Nanobody designs against a MoaF-like domain-containing protein from Glycomyces

Target, the MoaF-like domain-containing protein: MSDFAFAGKVFEIRLDNGVVFRNTYGPGGDKLRYEMIDGATEGGSGTVDLYVGEVAEGVYLVGWNEESGTAVTQVMDFNTKRITAFFSLDEDGGRTGEVHDGTFQEVI

Starting nanobody, numbered sequentially along its chain: QLQLVESGGGLVQAGGSMRLSCAASGTIFIFLMGWHRQAPGKQRELVAKIVFKKIKYDDSVKGRFTISRDNTKNTVYLQMNSLKVEDTAVYYCAAKIFLDNEKEYWGQGTQVTVSS

Here is the predicted structure of the unmutated complex.
């Protein structure tokens, strides 16, 4: 159904801060279930609606909003399997954020 | 469950120094770590916190206390210098995680007593 390279697939995302996610994308490419994965403790999870744009061949901007007001924006480059993620959130009545780089790979 | 374990409290003379530590269990994405304190008969109040790379101090401790974080160990520290009797309190470690971002986790507290 969806033309997006991630649609209907599962990926492991490894960020530069040591955090690992398992991302399950719906067949329409408009929904994501994510799970934080580690070997010692349970992680958080969520299901979100995606906002997607292909910004170059095989390069996707993928964003979503959390109910908390946290926003996540990712650039997934399927040509290099690299991801850049921006996490934006409210704290103390103001916005703050952080960029993390990482890699992703499909889980078969 | 995220668990926070404080250490380093005790008795110190006014003008002295003390370092508190708080270790968080697990590799969960913790975006906020910090310290609060509750003096006898008072409300719990913020002392210092780190939100990603931003640091905030209560005015009463600015210049005397330094907060730092070791992300490789999920550990936050509070270096307390030039201690005053008014700094006497139970000090609590706090943390918030990204994917459970309304949930605030607290340690059990460590007593700091500053004698004149």
């Amino acid at each position: 159904m969806s033309d997006f390279a991630f649609a209907g697939k599962v990926f492991e995302i490894r960020l530069d801060n040591g955090v690992v996610f398992r991302n399950t994308y719906g067949p329409g490419g408009d929904k994501l279930r994510y799970e934080m994965i580690d070997g010692a403790t349970e992680g958080g999870s969520g299901t979100v609606d995606l906002y997607v744009g292909e910004v170059a061949e095989g390069v996707y901007l993928v964003g979503w909003n959390e109910e908390s007001g946290t926003a996540v924006t990712q650039v997934m480059d399927f040509n290099t399997k690299r991801i850049t993620a921006f996490f934006s959130l409210d704290e103390d009545g103001g916005r703050t954020g952080e960029v993390h780089d990482g890699t992703f790979q499909e889980v078969i | 469950q995220l668990q926070l374990v404080e250490s380093g409290g005790g008795l110190v003379q006014a003008g002295g120094s003390m370092r508190l530590s708080c270790a968080a269990s697990g590799t969960i994405f913790i975006f906020l770590m910090g310290w609060h304190r509750q003096a006898p008969g008072k409300q719990r109040e913020l002392v210092a916190k780190i939100v990603f790379k931003k640091i905030k101090y209560d005015d009463s401790v600015k210049g005397r206390f330094t907060i730092s974080r070791d992300n490789t160990k999920n550990t936050v520290y509070l270096q307390m210098n030039s201690l005053k009797v008014e700094d006497t309190a139970v000090y609590y470690c706090a943390a918030k995680i990204f994917l459970d971002n309304e949930k605030e986790y607290w340690g059990q507290g460590t007593q700091v007593t500053v004698s004149s």

All structures and outcomes described here are computed predictions, plausible but untested by experiment.

Design 1. Replacing T with I at position 27 and V with N at position 51 ranked lower than the starting nanobody, which remained the template, the best design so far. In CDR1, T27 had hydrogen-bonded to target D38, which an isoleucine side chain cannot do. In CDR2, V51 had rested against target E91. The new complex could not be modelled reliably, and either replacement may have been responsible.

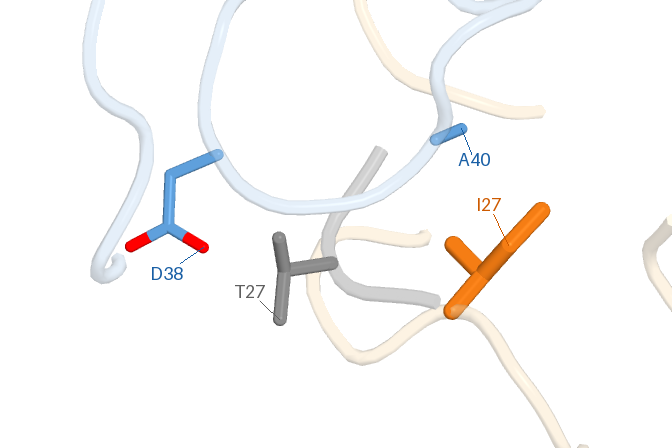
T to I at position 27, with the old side chain gray, the new one orange, and target D38 and A40 blue. Dashes in these pictures mark polar contacts in a single prediction; the text goes by what most predictions agree on, which may be fewer bonds.

Design 2. With T to L at position 27 and K to A at position 49, the nanobody was predicted to bind worse. Its placement was uncertain, but leucine lacks the hydroxyl that had met target D38, and alanine cannot form the salt bridges that had linked CDR2 to target E91 and D92.

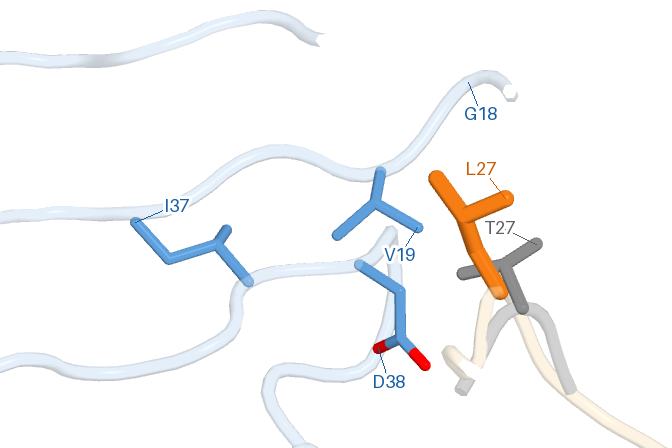
T to L at position 27, beside target V19 and D38.

Design 3. F to S at position 29, together with F to Y at position 98, ranked higher and became the template. In CDR1, S29 traded packing against target V19, M36 and F87 for a hydrogen bond to the backbone of target N17. In CDR3, Y98 kept target F87, exchanged V72 for L89 and made a backbone hydrogen bond to T70. The binder shifted, bringing its I30 onto target V19 and its F52 onto target F87, while its F31, V51 and K96 lost contacts. Neither replacement could be credited alone.

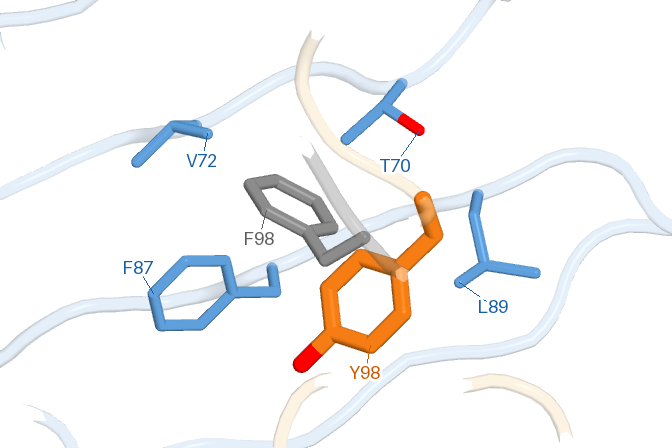
F to Y at position 98, with target T70, V72, F87 and L89.

Design 4. L to Y at position 32 and Y to R at position 105 were expected to reduce affinity sharply. L32 in CDR1 had lain against target E91, whereas Y105 in CDR3 had only grazed target E42. No dependable structure emerged, though tyrosine may have been too bulky for the leucine's place.

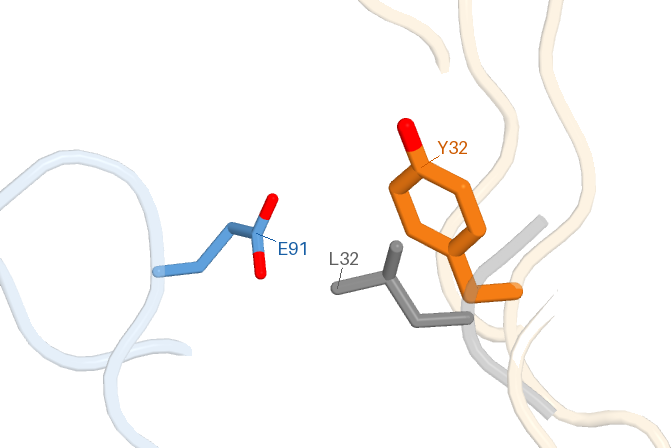
L to Y at position 32, next to target E91.

Design 5. Two CDR3 replacements, Y to M at position 98 and L to R at position 99, ranked far lower. The old pair had covered target F21, F87 and L89. The model could not place the variant with confidence, but losing a ring and bringing a charge to this hydrophobic patch were both plausible costs.

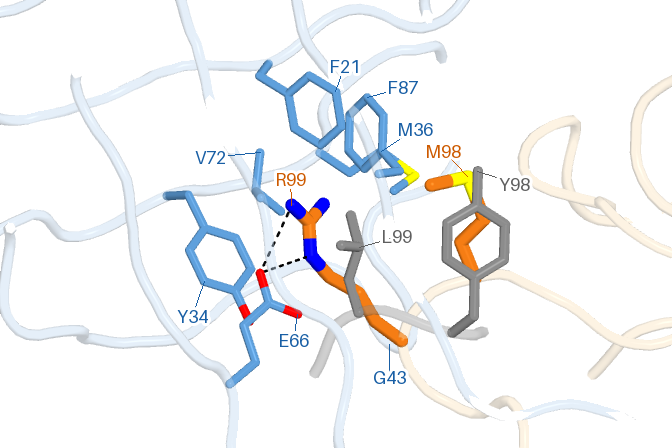
Y to M at position 98 and L to R at position 99, among target F21, Y34, E66 and F87.

Design 6. Combining F to N at position 52 with Y to V at position 98 was predicted to destabilize the complex greatly. F52 in CDR2 had spanned target F87, L89 and the strand from T96 to E98, and Y98 had shared the first two. The new arrangement was unresolved, but the smaller side chains probably could not cover this surface.

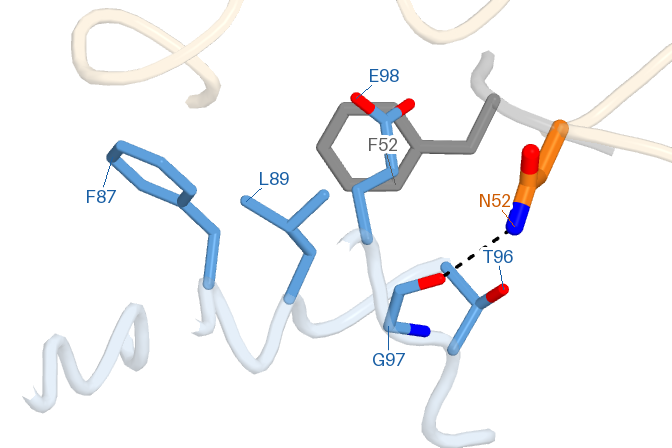
F to N at position 52, with target F87, L89 and T96 to E98.

Design 7. Y to F at position 98 and E to N at position 102 ranked about the same, so the template stayed. F98 kept the tyrosine's contacts with target T70, F87 and L89, suggesting that the hydroxyl added little in this pose. Position 102 had no lasting contact before or after, while binder S29 gained a hydrogen bond to target N17.

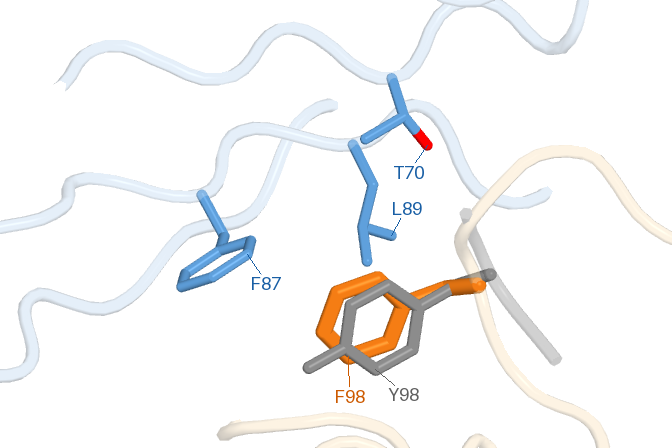
Y to F at position 98, beside target T70, F87 and L89.

Design 8. The design carrying K to M at position 54 and L to H at position 99 ranked far worse. K54 in CDR2 had touched target T96 and hydrogen-bonded to the backbone of target E91, while L99 had met target F21 and F87. No trustworthy pose was found. Methionine lacks lysine's amino group, and histidine may have been too polar for those rings.

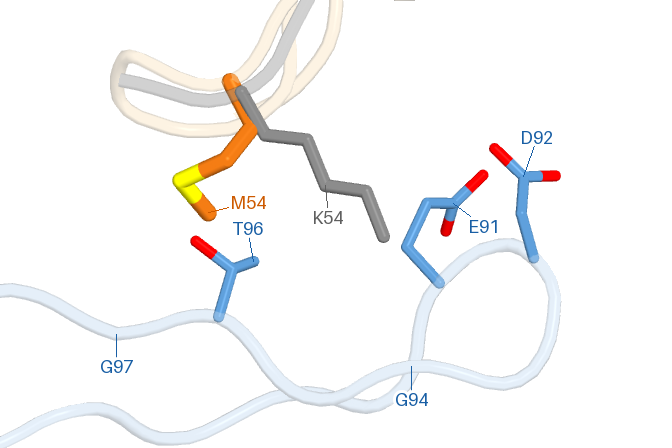
K to M at position 54, laid onto the template's pose, with target E91, D92 and T96.

Design 9. F to N at position 52 with K to N at position 56 was predicted to bind much worse. The binding geometry was unclear, but the replacements removed both the ring lying across the target's strands and the CDR2 charge that had paired with target D92. Either loss could have mattered.

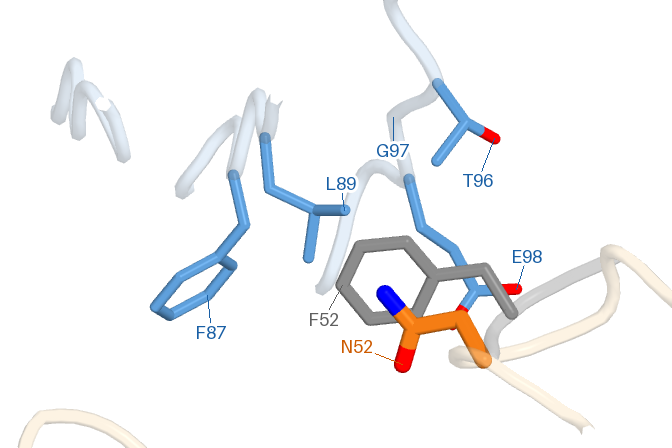
F to N at position 52, laid onto the template's pose, with target F87, L89 and G97.

Design 10. F to W at position 52, Y to E at position 98 and E to V at position 102 together ranked far lower. With no reliable structure, the reasons remained tentative: tryptophan may have overfilled the site along target T96 to E98, and glutamate put a charge where a ring had met target F87 and L89. Binder E102 had had no steady partner to lose.

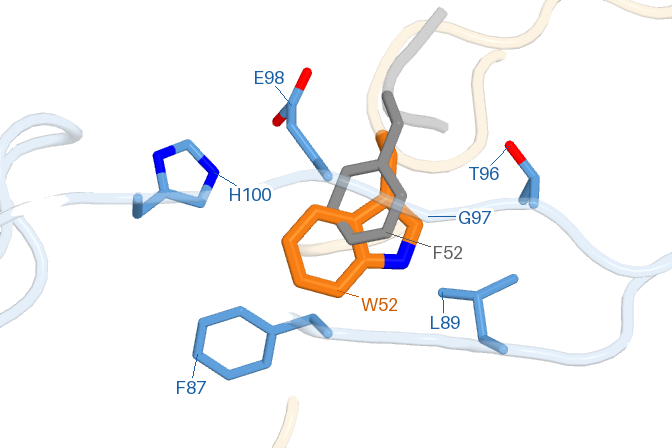
F to W at position 52, laid onto the template's pose, with target F87, L89, E98 and H100.

Design 11. A large reduction in affinity was expected from L to R at position 99 and E to L at position 102. The model settled on no convincing pose. Of the old residues, only L99 had steadily engaged the target, at F21 and F87, so arginine on that nonpolar surface was the likelier cause.

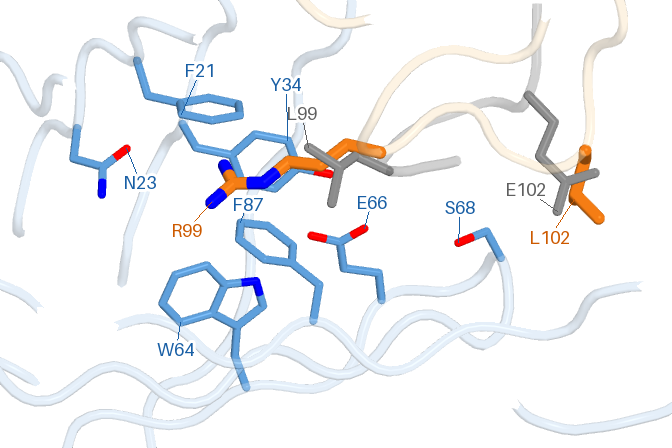
L to R at position 99 and E to L at position 102, with target F21, Y34, E66 and F87.

Design 12. S to F at position 29, I to L at position 30 and Y to F at position 98 were predicted to stabilize the complex, and all three entered the template. F29 gave up the bond to target N17 and nestled among target V19, F21, F87 and H100. L30 kept target M36 and exchanged V19 and T41 for F87. F98 kept target T70 and L89 but moved from F87 to E91. Since Y to F had seemed neutral in design 7, the added hydrophobic packing in CDR1 was a plausible source of the gain.

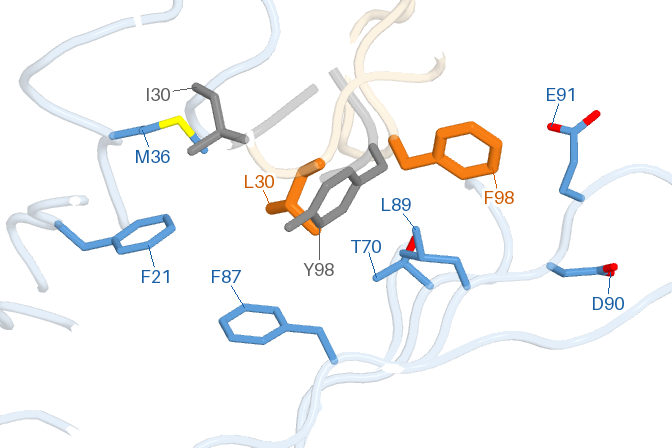
I to L at position 30 and Y to F at position 98, with target M36, T70, F87, L89 and E91.

Design 13. I to Y at position 28 and F to Y at position 98 ranked far higher, giving a new template. I28 had made no consistent contact, whereas Y28 lay against the target loop at A40 and T41. The binder shifted, and Y98 left target L89 and E91 to pack against F21, E66, T70 and F87, hydrogen-bonding to E66. Binder T27 also reached target G18 and V19, and binder F31 regained target L89, although K49 lost its salt bridge to target E91. The hydroxyl at position 98 may have found a partner in this pose, but its share could not be separated from that of Y28.

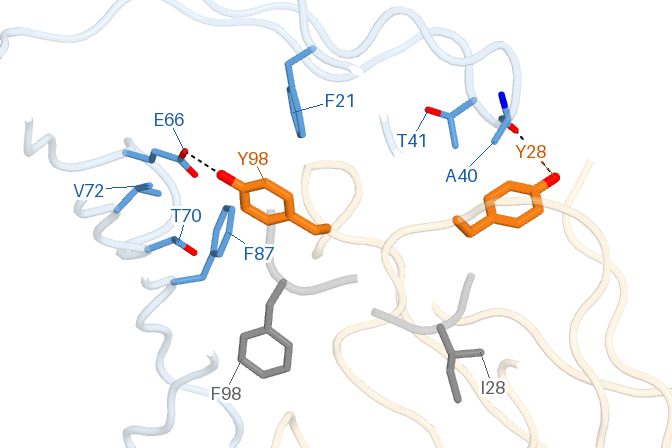
I to Y at position 28 and F to Y at position 98, with the old binder laid onto the new pose, near target F21, A40, T41 and E66.

Design 14. With T to F at position 27, F to Y at position 52 and K to S at position 54, binding was predicted to be far worse. The new contacts could not be established. A ring may have crowded target G18 and V19, the added hydroxyl at position 52 may have fitted poorly against the target's strands, or serine may have fallen short of target T96.

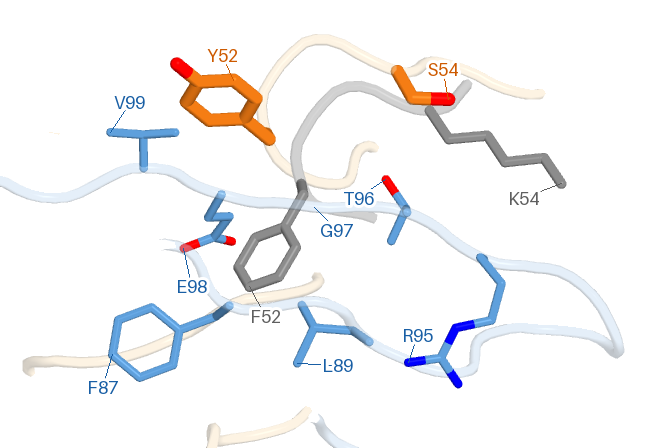
F to Y at position 52 and K to S at position 54, with target F87, L89 and T96 to E98.

Design 15. F to W at position 29 and I to P at position 97 ranked much worse. W29 kept target F87 and H100 and added V19 and F21, while position 97 lost only a glancing touch on target T41. These contacts did not explain the drop. Elsewhere, binder T27 left target G18 and V19, and binder V51 lost its backbone hydrogen bond to target T96, perhaps because the larger ring or the rigid proline displaced the loops.

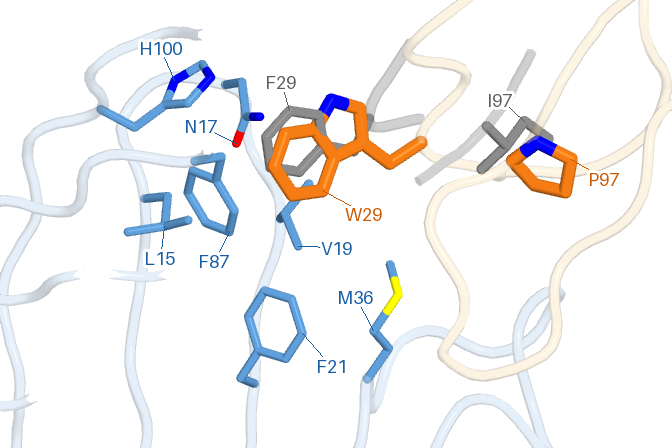
F to W at position 29 and I to P at position 97, with target V19, F21, F87 and H100.

Design 16. F to H at position 31 and F to R at position 52 were predicted to destabilize the complex severely. Both phenylalanines had leaned on target L89. The variant had no well-defined placement, and its polar or charged side chains presumably suited that leucine poorly.

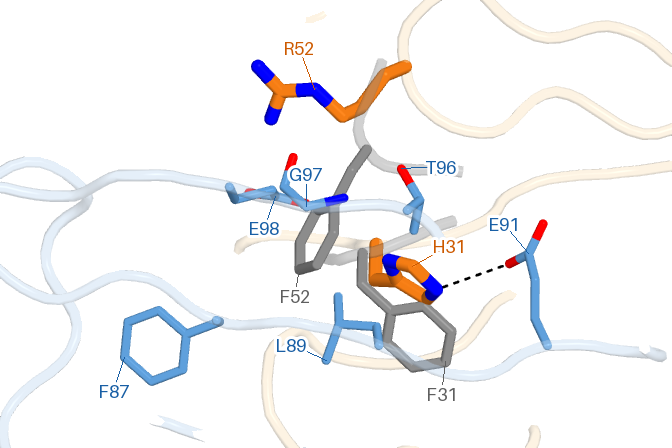
F to H at position 31 and F to R at position 52, with target F87, L89 and T96 to E98.

The best overall was design 13, which ranked far higher than the start and had a confidently modelled interface. It carried I to Y at position 28, I to L at position 30 and F to Y at position 98.

Final sequence: QLQLVESGGGLVQAGGSMRLSCAASGTYFLFLMGWHRQAPGKQRELVAKIVFKKIKYDDSVKGRFTISRDNTKNTVYLQMNSLKVEDTAVYYCAAKIYLDNEKEYWGQGTQVTVSS

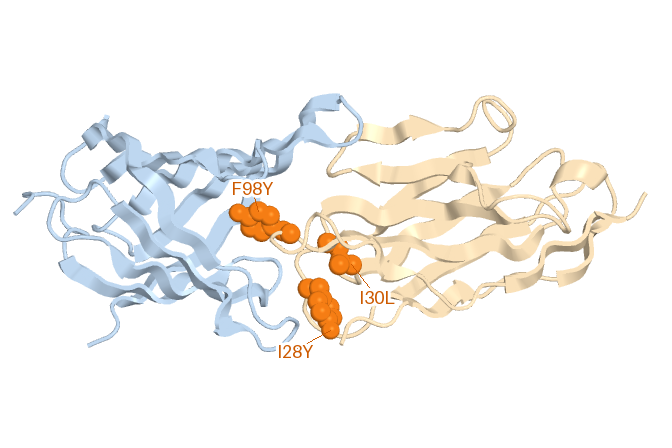
The final complex, with the target pale blue, the binder pale orange and the side chains that differ from the start as orange spheres.

The predictions favored a binder that covered the target's hydrophobic strands around F21, F87 and L89, using phenylalanines at positions 29, 31 and 52 and an aromatic ring at 98, with leucine at 99 against target Y34 and M36. The best combination paired Y98, hydrogen-bonded to target E66, with Y28 on the target loop at A40 and T41. Around this core, binder K49 and K96 met target D92 and E91, supported by packing from binder T27, L32, V51 and K54.

The predictions disfavored designs that replaced F52, even with another aromatic residue, removed the ring at 98, or put polar or charged side chains at 31 or 99. The same held for designs with bulkier residues at 27 or 32, with W29 and P97 together, or without a lysine at 49, 54 or 56. Because replacements always came in groups, these preferences applied more firmly to the combinations than to any single residue.